The starting design is a 64-residue minibinder that lays two helices against its target, the Sll0864 protein of Synechocystis.

Target sequence: MVQLSLSQVHQDQIYRHGERCYPEECCGLLLGKILIGENGHRHWQVVEVQPTENCWGDVEEFQQNNHQGNKLHYFAIDPKVLLSAQKDCRQKGLSIIGIFHSHPHGQPIPSEFDRAIAWPEYIYLIASGENGRFNTSRSWYLNEAGNFMEVDSTLLL

Starting design: MSKEEKKIEKILSLLDALEDWLKDEVEFAKEKSKSSDPEEVKKIIKERIRIAAQFIKYILKILS

On the binder's first helix, W21 rests on target L83, Q86 and K87, while D24 and E25 form salt bridges with target K87 and R90. Its second helix covers target P79, L82, W119 and Y122. All structures and binding effects here are computed predictions, not measurements.

Each step makes replacements in the parent, the best binder so far, and they carry forward only if predicted affinity rises.

## Positions 25 and 61

What does E25->Q + K61->M do?

Predicted affinity is much lower. In the parent, E25 pairs with target R90 and K61 grazes target F62. The variant cannot be placed reliably on the target, so contacts cannot explain the drop.

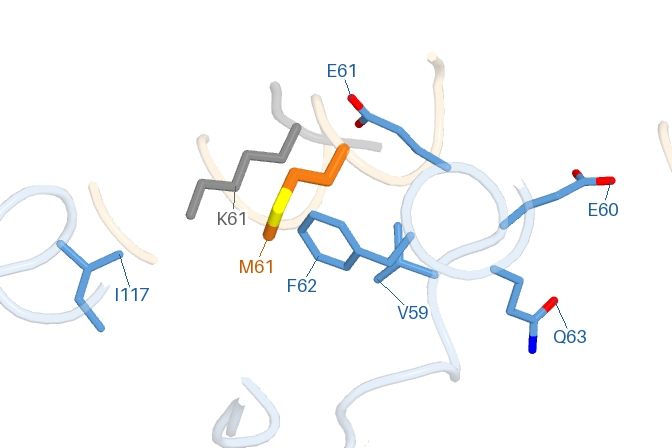
K61->M near target V59, F62 and Q63, with the old side chain gray, the new one orange and target residues blue. Each close-up shows one of several predicted models, with close polar atoms joined by dashes; only those that persist from model to model count as bonds in the text.

## Positions 48 and 61

How does R48->W + K61->M fare?

Predicted affinity is higher, and this becomes the parent. Binder M61 settles against target W56 and F113, and its backbone hydrogen-bonds to target Q63. A flexible, nonpolar methionine plausibly suits those rings better than a charged lysine. Binder R48 only brushed target Q86 and R90, and W48 holds no steady contact, though it could matter indirectly. Binder K3 and K7 also gain hydrogen bonds to the target backbone.

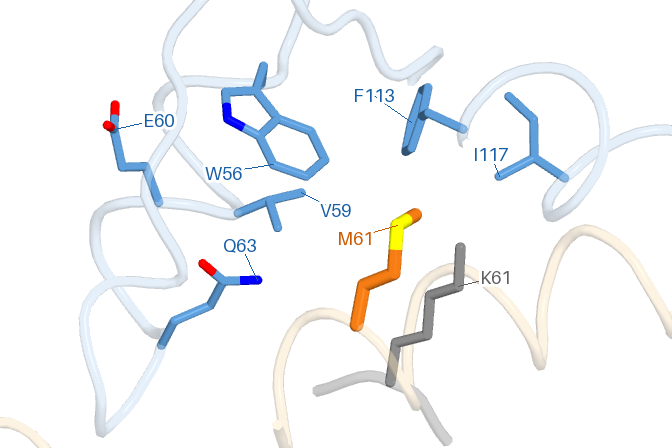
K61->M with target W56, Q63 and F113.

## Positions 6, 21 and 64

What follows from K6->W + W21->N + S64->T?

Predicted affinity is far lower. Binder W21 spanned target L83, Q86 and K87, whereas the small asparagine keeps only L83. That lost coverage may outweigh the new packing of binder W6 on target F62. Binder position 64 stays marginal.

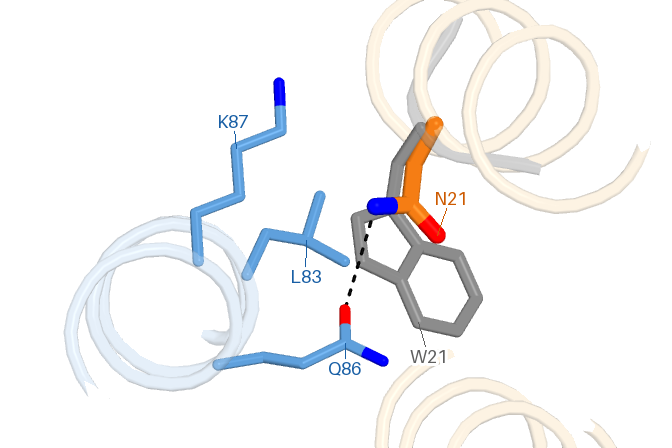
W21->N with target L83, Q86 and K87.

## Positions 25, 53 and 55

Does E25->D + A53->S + F55->I make a difference?

Yes, predicted affinity is lower. All three keep their partners: D25 pairs with target R90, S53 meets target W119, and I55 lies on target P79 and L83. Only binder Y58's contact with target A76 disappears, so the contacts explain little.

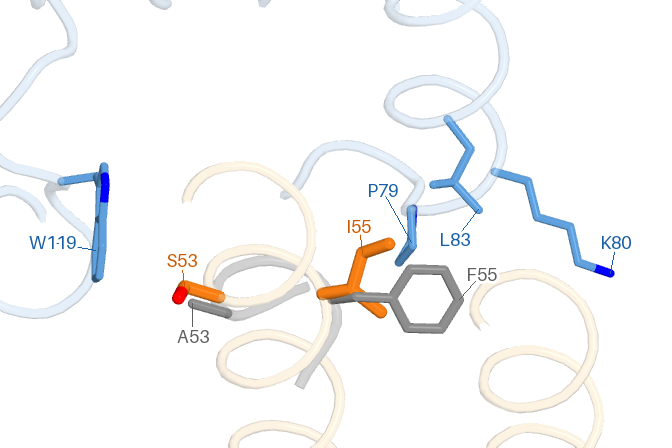
F55->I and A53->S with target P79, L83 and W119.

## Positions 51 and 62

What happens with I51->Y + I62->H?

The result is much lower predicted affinity, with no dependable bound arrangement. The parent's I51 sits against target Q86 and its I62 against target F62. More polar rings may fit these places poorly, but no new contacts are available to support that inference.

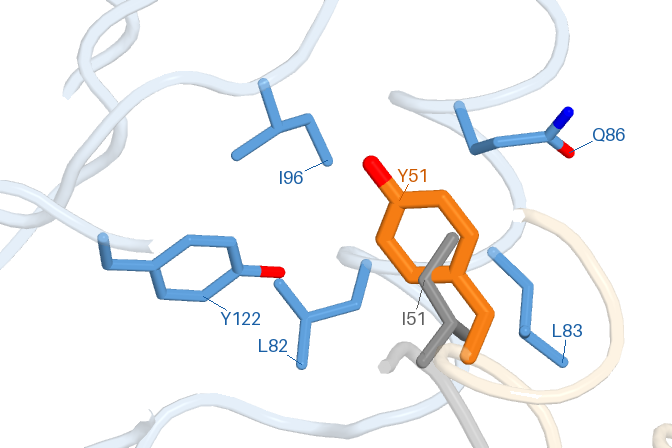
I51->Y with target L82, Q86 and Y122.

## Positions 4, 28 and 51

Where does E4->I + F28->V + I51->V lead?

It leads to far lower predicted affinity. Binder V28 still meets target R90, V51 touches target L82 as well as Q86, and position 4 loses a faint contact with target Q64. Elsewhere, binder K3 and M61 lose hydrogen bonds. The smaller valines may seat the helices differently, though no single cause is isolated.

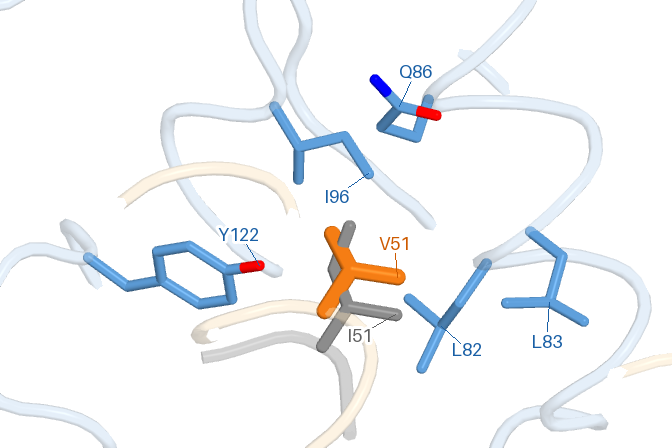
I51->V with target L82, L83 and Q86.

## Positions 14 and 25

How does L14->I + E25->Q compare with the parent?

Its predicted affinity is much lower. The parent's L14 lies on target P79 and K80, and its E25 pairs with target R90. The variant's placement is too uncertain to show why such modest chemical changes cost so much.

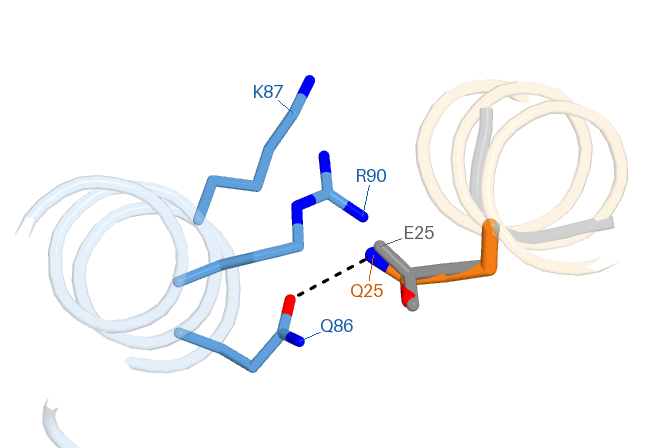
E25->Q with target Q86, K87 and R90.

## Positions 10, 54 and 62

What comes of K10->F + Q54->K + I62->V?

Predicted affinity ends up far lower. Unlike the loosely placed glutamine, binder K54 lies against target W119 and Y122 and forms a salt bridge with target E121. However, binder positions 10 and 62 both leave target F62, and binder K3, K7 and S13 lose hydrogen bonds. One new charge pair apparently cannot repay those losses.

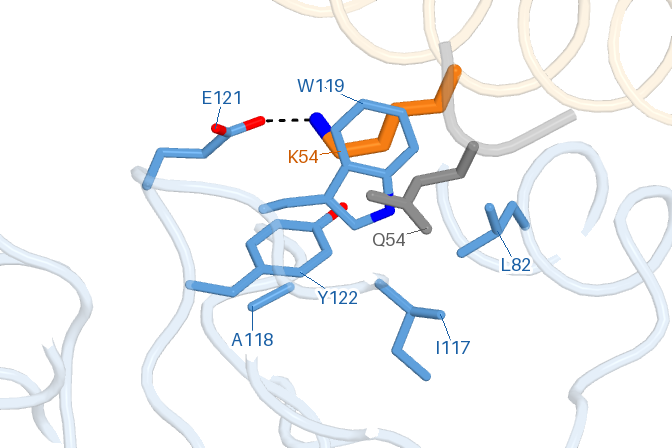
Q54->K with target W119, E121 and Y122.

## Positions 7, 17 and 54

What is the effect of K7->Y + A17->Y + Q54->Y?

The three tyrosines give lower predicted affinity. Binder Y54 reaches target I77, P79 and L82, hydrogen-bonding to the backbone of the first. Binder Y7 and Y17 keep their respective partners, target F62 and K80, but the hydrogen bonds to those residues from binder positions 7 and 13 vanish, which may offset the added packing.

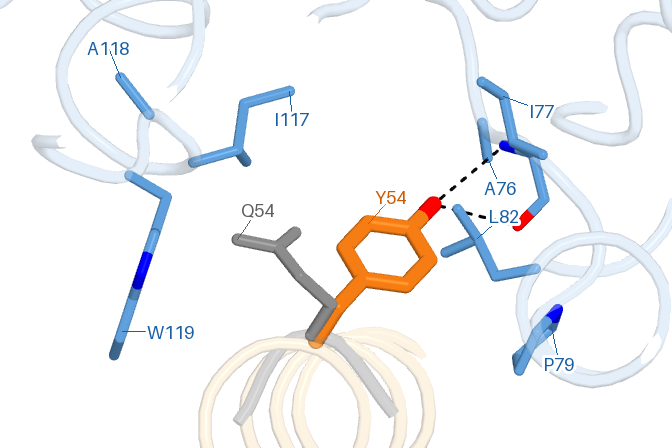
Q54->Y with target I77, P79 and L82.

## Positions 58 and 64

How does the design respond to Y58->R + S64->N?

Predicted affinity is much lower. Binder Y58 covered target V59, A76 and P79; arginine keeps only P79 and adds a hydrogen bond to the backbone of target I77. A charged group probably suits this nonpolar patch less well than a ring. Binder N64 has no lasting contact, and binder K3 and K7 lose their bonds to the target backbone.

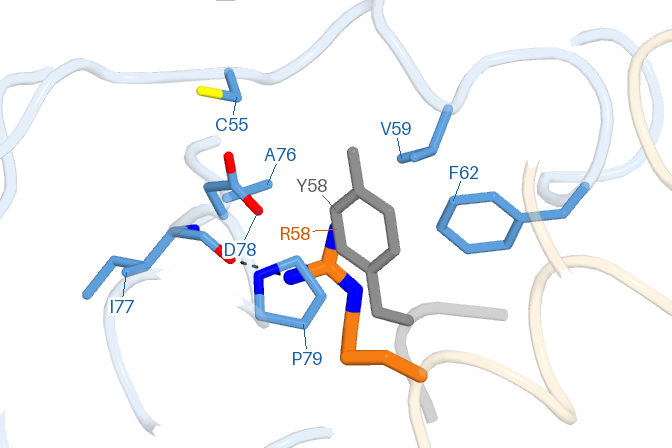
Y58->R with target V59, A76, I77 and P79.

## Positions 7 and 62

What about K7->Y + I62->L?

Predicted affinity is essentially unchanged, so the parent stays. Binder Y7 spreads over target E61, F62 and Q64, bonding to the backbone at E61 instead of F62, and binder L62 adds target V59. Meanwhile binder K3 loses its hydrogen bond and L14 leaves target P79. Gains and losses seem to cancel.

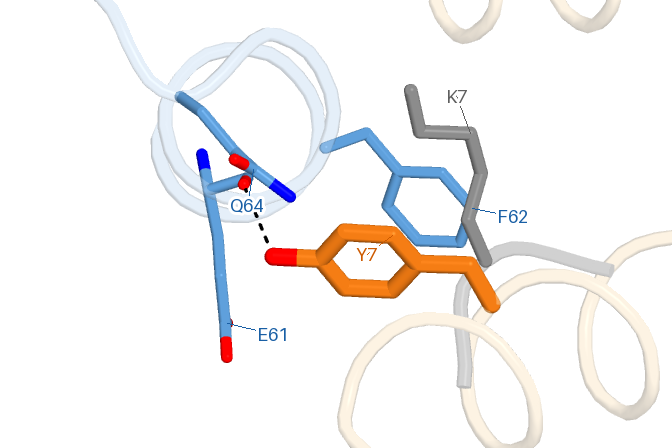
K7->Y with target E61, F62 and Q64.

## Positions 25 and 50

What does E25->Q + R50->S bring?

It brings higher predicted affinity and a new parent. Binder Q25 trades a salt bridge for hydrogen bonds to target Q86 and R90, as an amide can both donate and accept. Binder D24 switches from target K87 to R90, keeping that arginine paired. The short S50 gives up the binder arginine's packing on target W119 and Y122 and its salt bridge with target E121, while binder Q54 gains target W119.

This rearrangement may underlie the gain. E25->Q also appeared in two sharply weaker predictions, so its value seems to depend on the accompanying replacements.

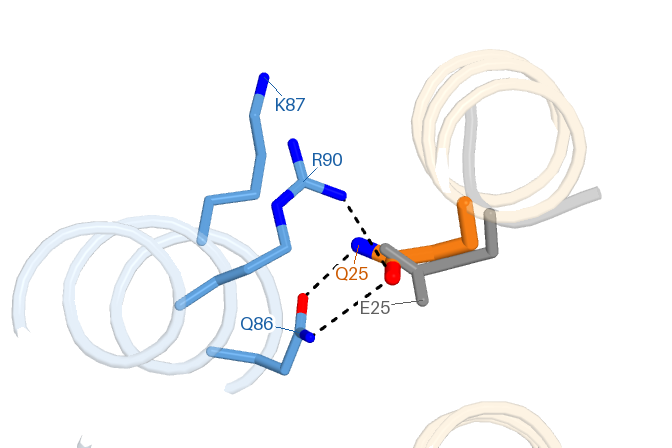
E25->Q beside target Q86, K87 and R90.

## Positions 6 and 37

Does K6->R + D37->S shift anything?

Predicted affinity stays about level, and the pair is not kept. Binder K6 skimmed target F62, whereas R6 forms a salt bridge with target E60. Such pairs often add little when water competes for them, which may apply here. Binder position 37, in a loop, has no stable contact either way.

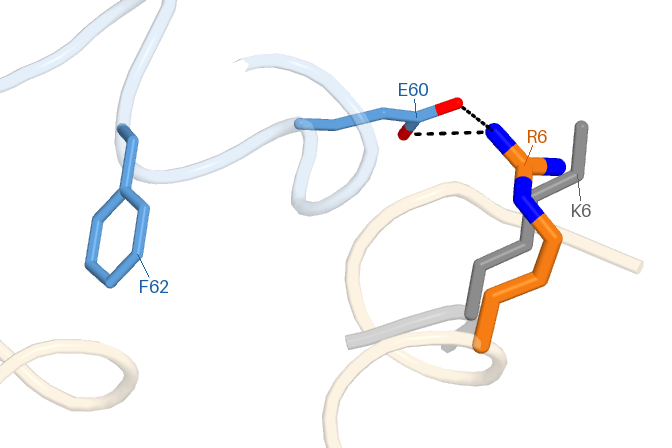
K6->R with target E60 and F62.

## Positions 14 and 51

How does L14->I + I51->A turn out?

Predicted affinity is far lower, and no trustworthy pose emerges. The parent's L14 rests on target K80, and its I51 lightly borders target L82, L83, Q86, I96 and Y122. Alanine might leave a gap in that largely nonpolar hollow, but this is conjecture.

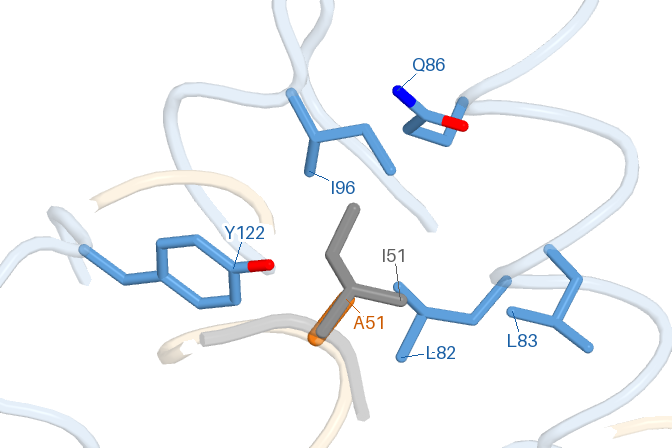
I51->A with target L82, I96 and Y122.

## Positions 47 and 55

What results from E47->M + F55->D?

The pair has lower predicted affinity. Binder M47 makes firmer contact with target S95, and D55 stays on target P79 and L83, where phenylalanine sat. Holding a carboxylate against nonpolar side chains is probably costly. Binder Q54 and K57 also come away from target W119.

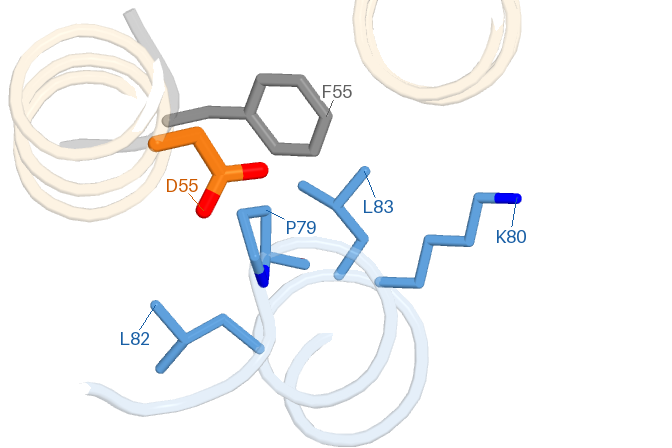
F55->D with target P79 and L83.

## Positions 14, 53 and 58

Where does L14->R + A53->K + Y58->F leave the design?

Its predicted affinity is much lower. Binder R14 gains salt bridges with target D58 and D78, but puts a positive charge beside target K80, where leucine was neutral. Binder positions 53 and 57 lose target W119, while F58 keeps the tyrosine's packing on target V59 and P79. Repulsion and the lost tryptophan contacts are both plausible causes.

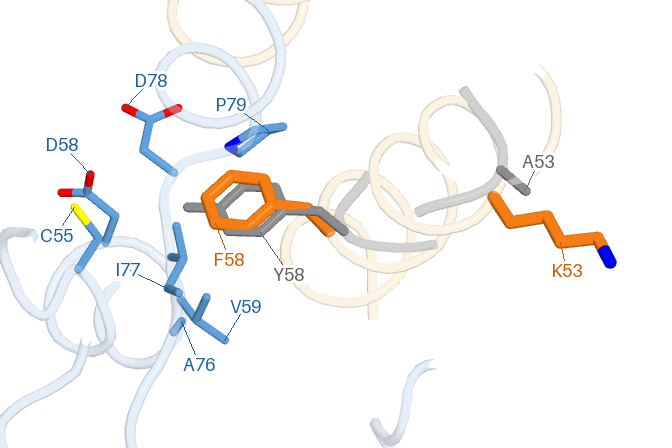
Y58->F and A53->K, with target V59, A76 and P79.

## Positions 25, 47 and 54

How does Q25->W + E47->L + Q54->Y perform?

Predicted affinity comes out far lower. Binder W25 loses the glutamine's hydrogen bonds to target Q86 and R90, and nearby binder W21 loses contacts too. Binder Y54 turns from target W119 and Y122 toward target I77, P79 and L82, while binder L47 stays peripheral. Disturbing two polar anchoring points may explain the drop.

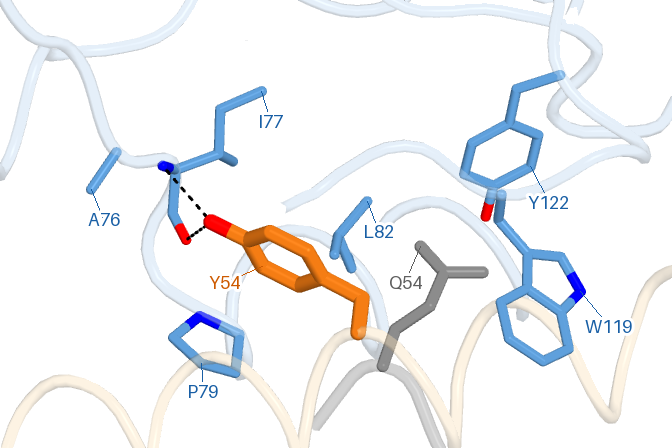
Q54->Y with target I77, P79, W119 and Y122.

## Positions 7, 55 and 57

What is the outcome of K7->H + F55->W + K57->Y?

Much lower affinity is predicted, and the binder's position is unresolved. In the parent, K7 holds target F62, F55 covers target P79 and L83, and K57 lies along target W119. The new rings might crowd the interface, though there are no reliable contacts to confirm it.

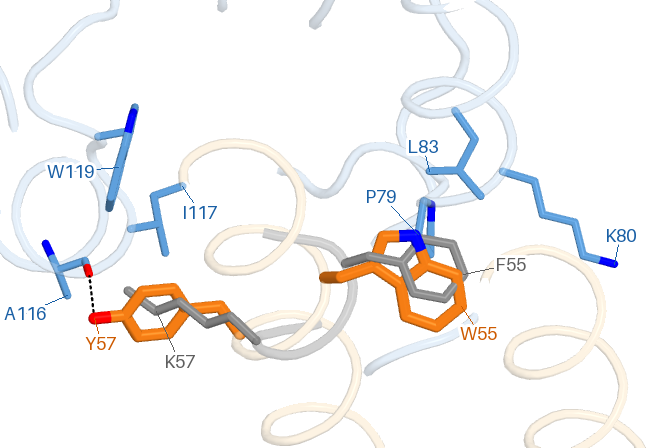
F55->W and K57->Y with target P79, L83 and W119.

## Positions 14, 55 and 57

What happens with L14->I + F55->V + K57->A?

Predicted affinity is higher, and all three are kept. Binder I14 shifts from target K80 to P79, V55 retains target P79 and L83, and A57 keeps target W119 while giving up a hydrogen bond to the backbone of target A116. Binder K6, K10 and L18 gain contacts with target F62, D58 and L83, respectively.

Smaller side chains at binder positions 55 and 57 may let the helices settle more snugly. Yet L14->I and the similar F55->I appeared in poorer designs, so the credit belongs to the combination.

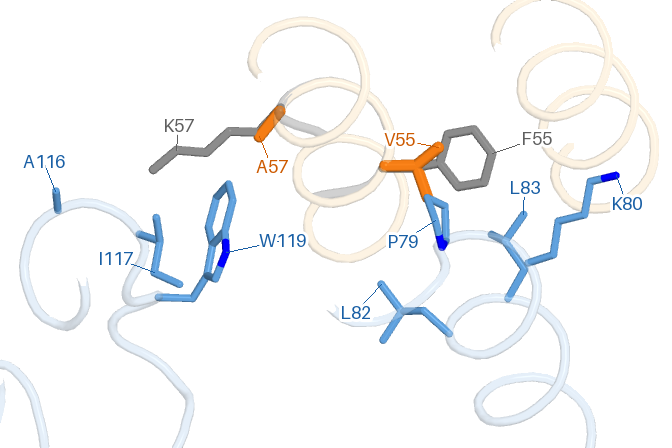
F55->V and K57->A with target P79, L83, A116 and W119.

## The resulting design

The best design carries L14->I + E25->Q + R48->W + R50->S + F55->V + K57->A + K61->M. Its predicted affinity is far higher than the starting design's, and its interface is modelled with confidence.

Final sequence: MSKEEKKIEKILSILDALEDWLKDQVEFAKEKSKSSDPEEVKKIIKEWISIAAQVIAYILMILS

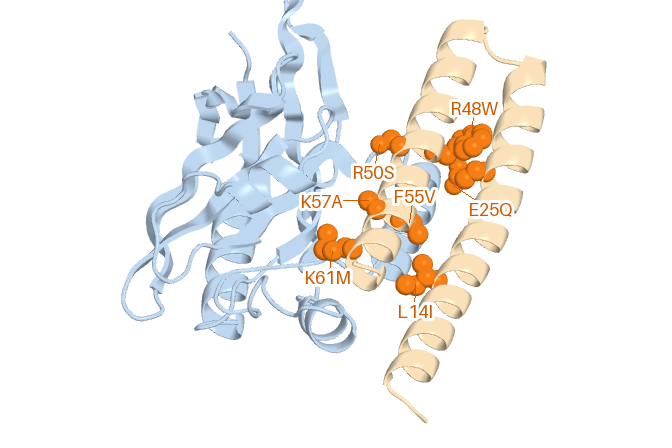
The whole final complex, with the target pale blue, the binder pale orange and side chains that differ from the start as orange spheres.

## What does this target want from a binder?

The predictions favor a nonpolar center over target P79, L82 and L83, supplied by binder I14, L18, I51 and V55 and flanked by the broad rings of binder W21 and Y58. Target W119 is met by small alanines at binder positions 53 and 57, and by a glutamine at 54 that hydrogen-bonds to target Y122.

At one end, the favored partners for target Q86 and R90 are polar: an acid at binder position 24 and an amide at 25. At the other, binder M61 and I62 give nonpolar cover to target W56, V59 and F62, while first-helix lysines reach the target's backbone and its D58.

Designs are predicted to fare worse when they shrink binder position 21 or 51, put a charge at 14, 53, 54, 55 or 58, or add a large ring at 25, 51 or 54. These warnings are inferences from grouped replacements. Extra salt bridges do not reliably raise predicted affinity, and a replacement that appears in one poor combination can still belong in a better one.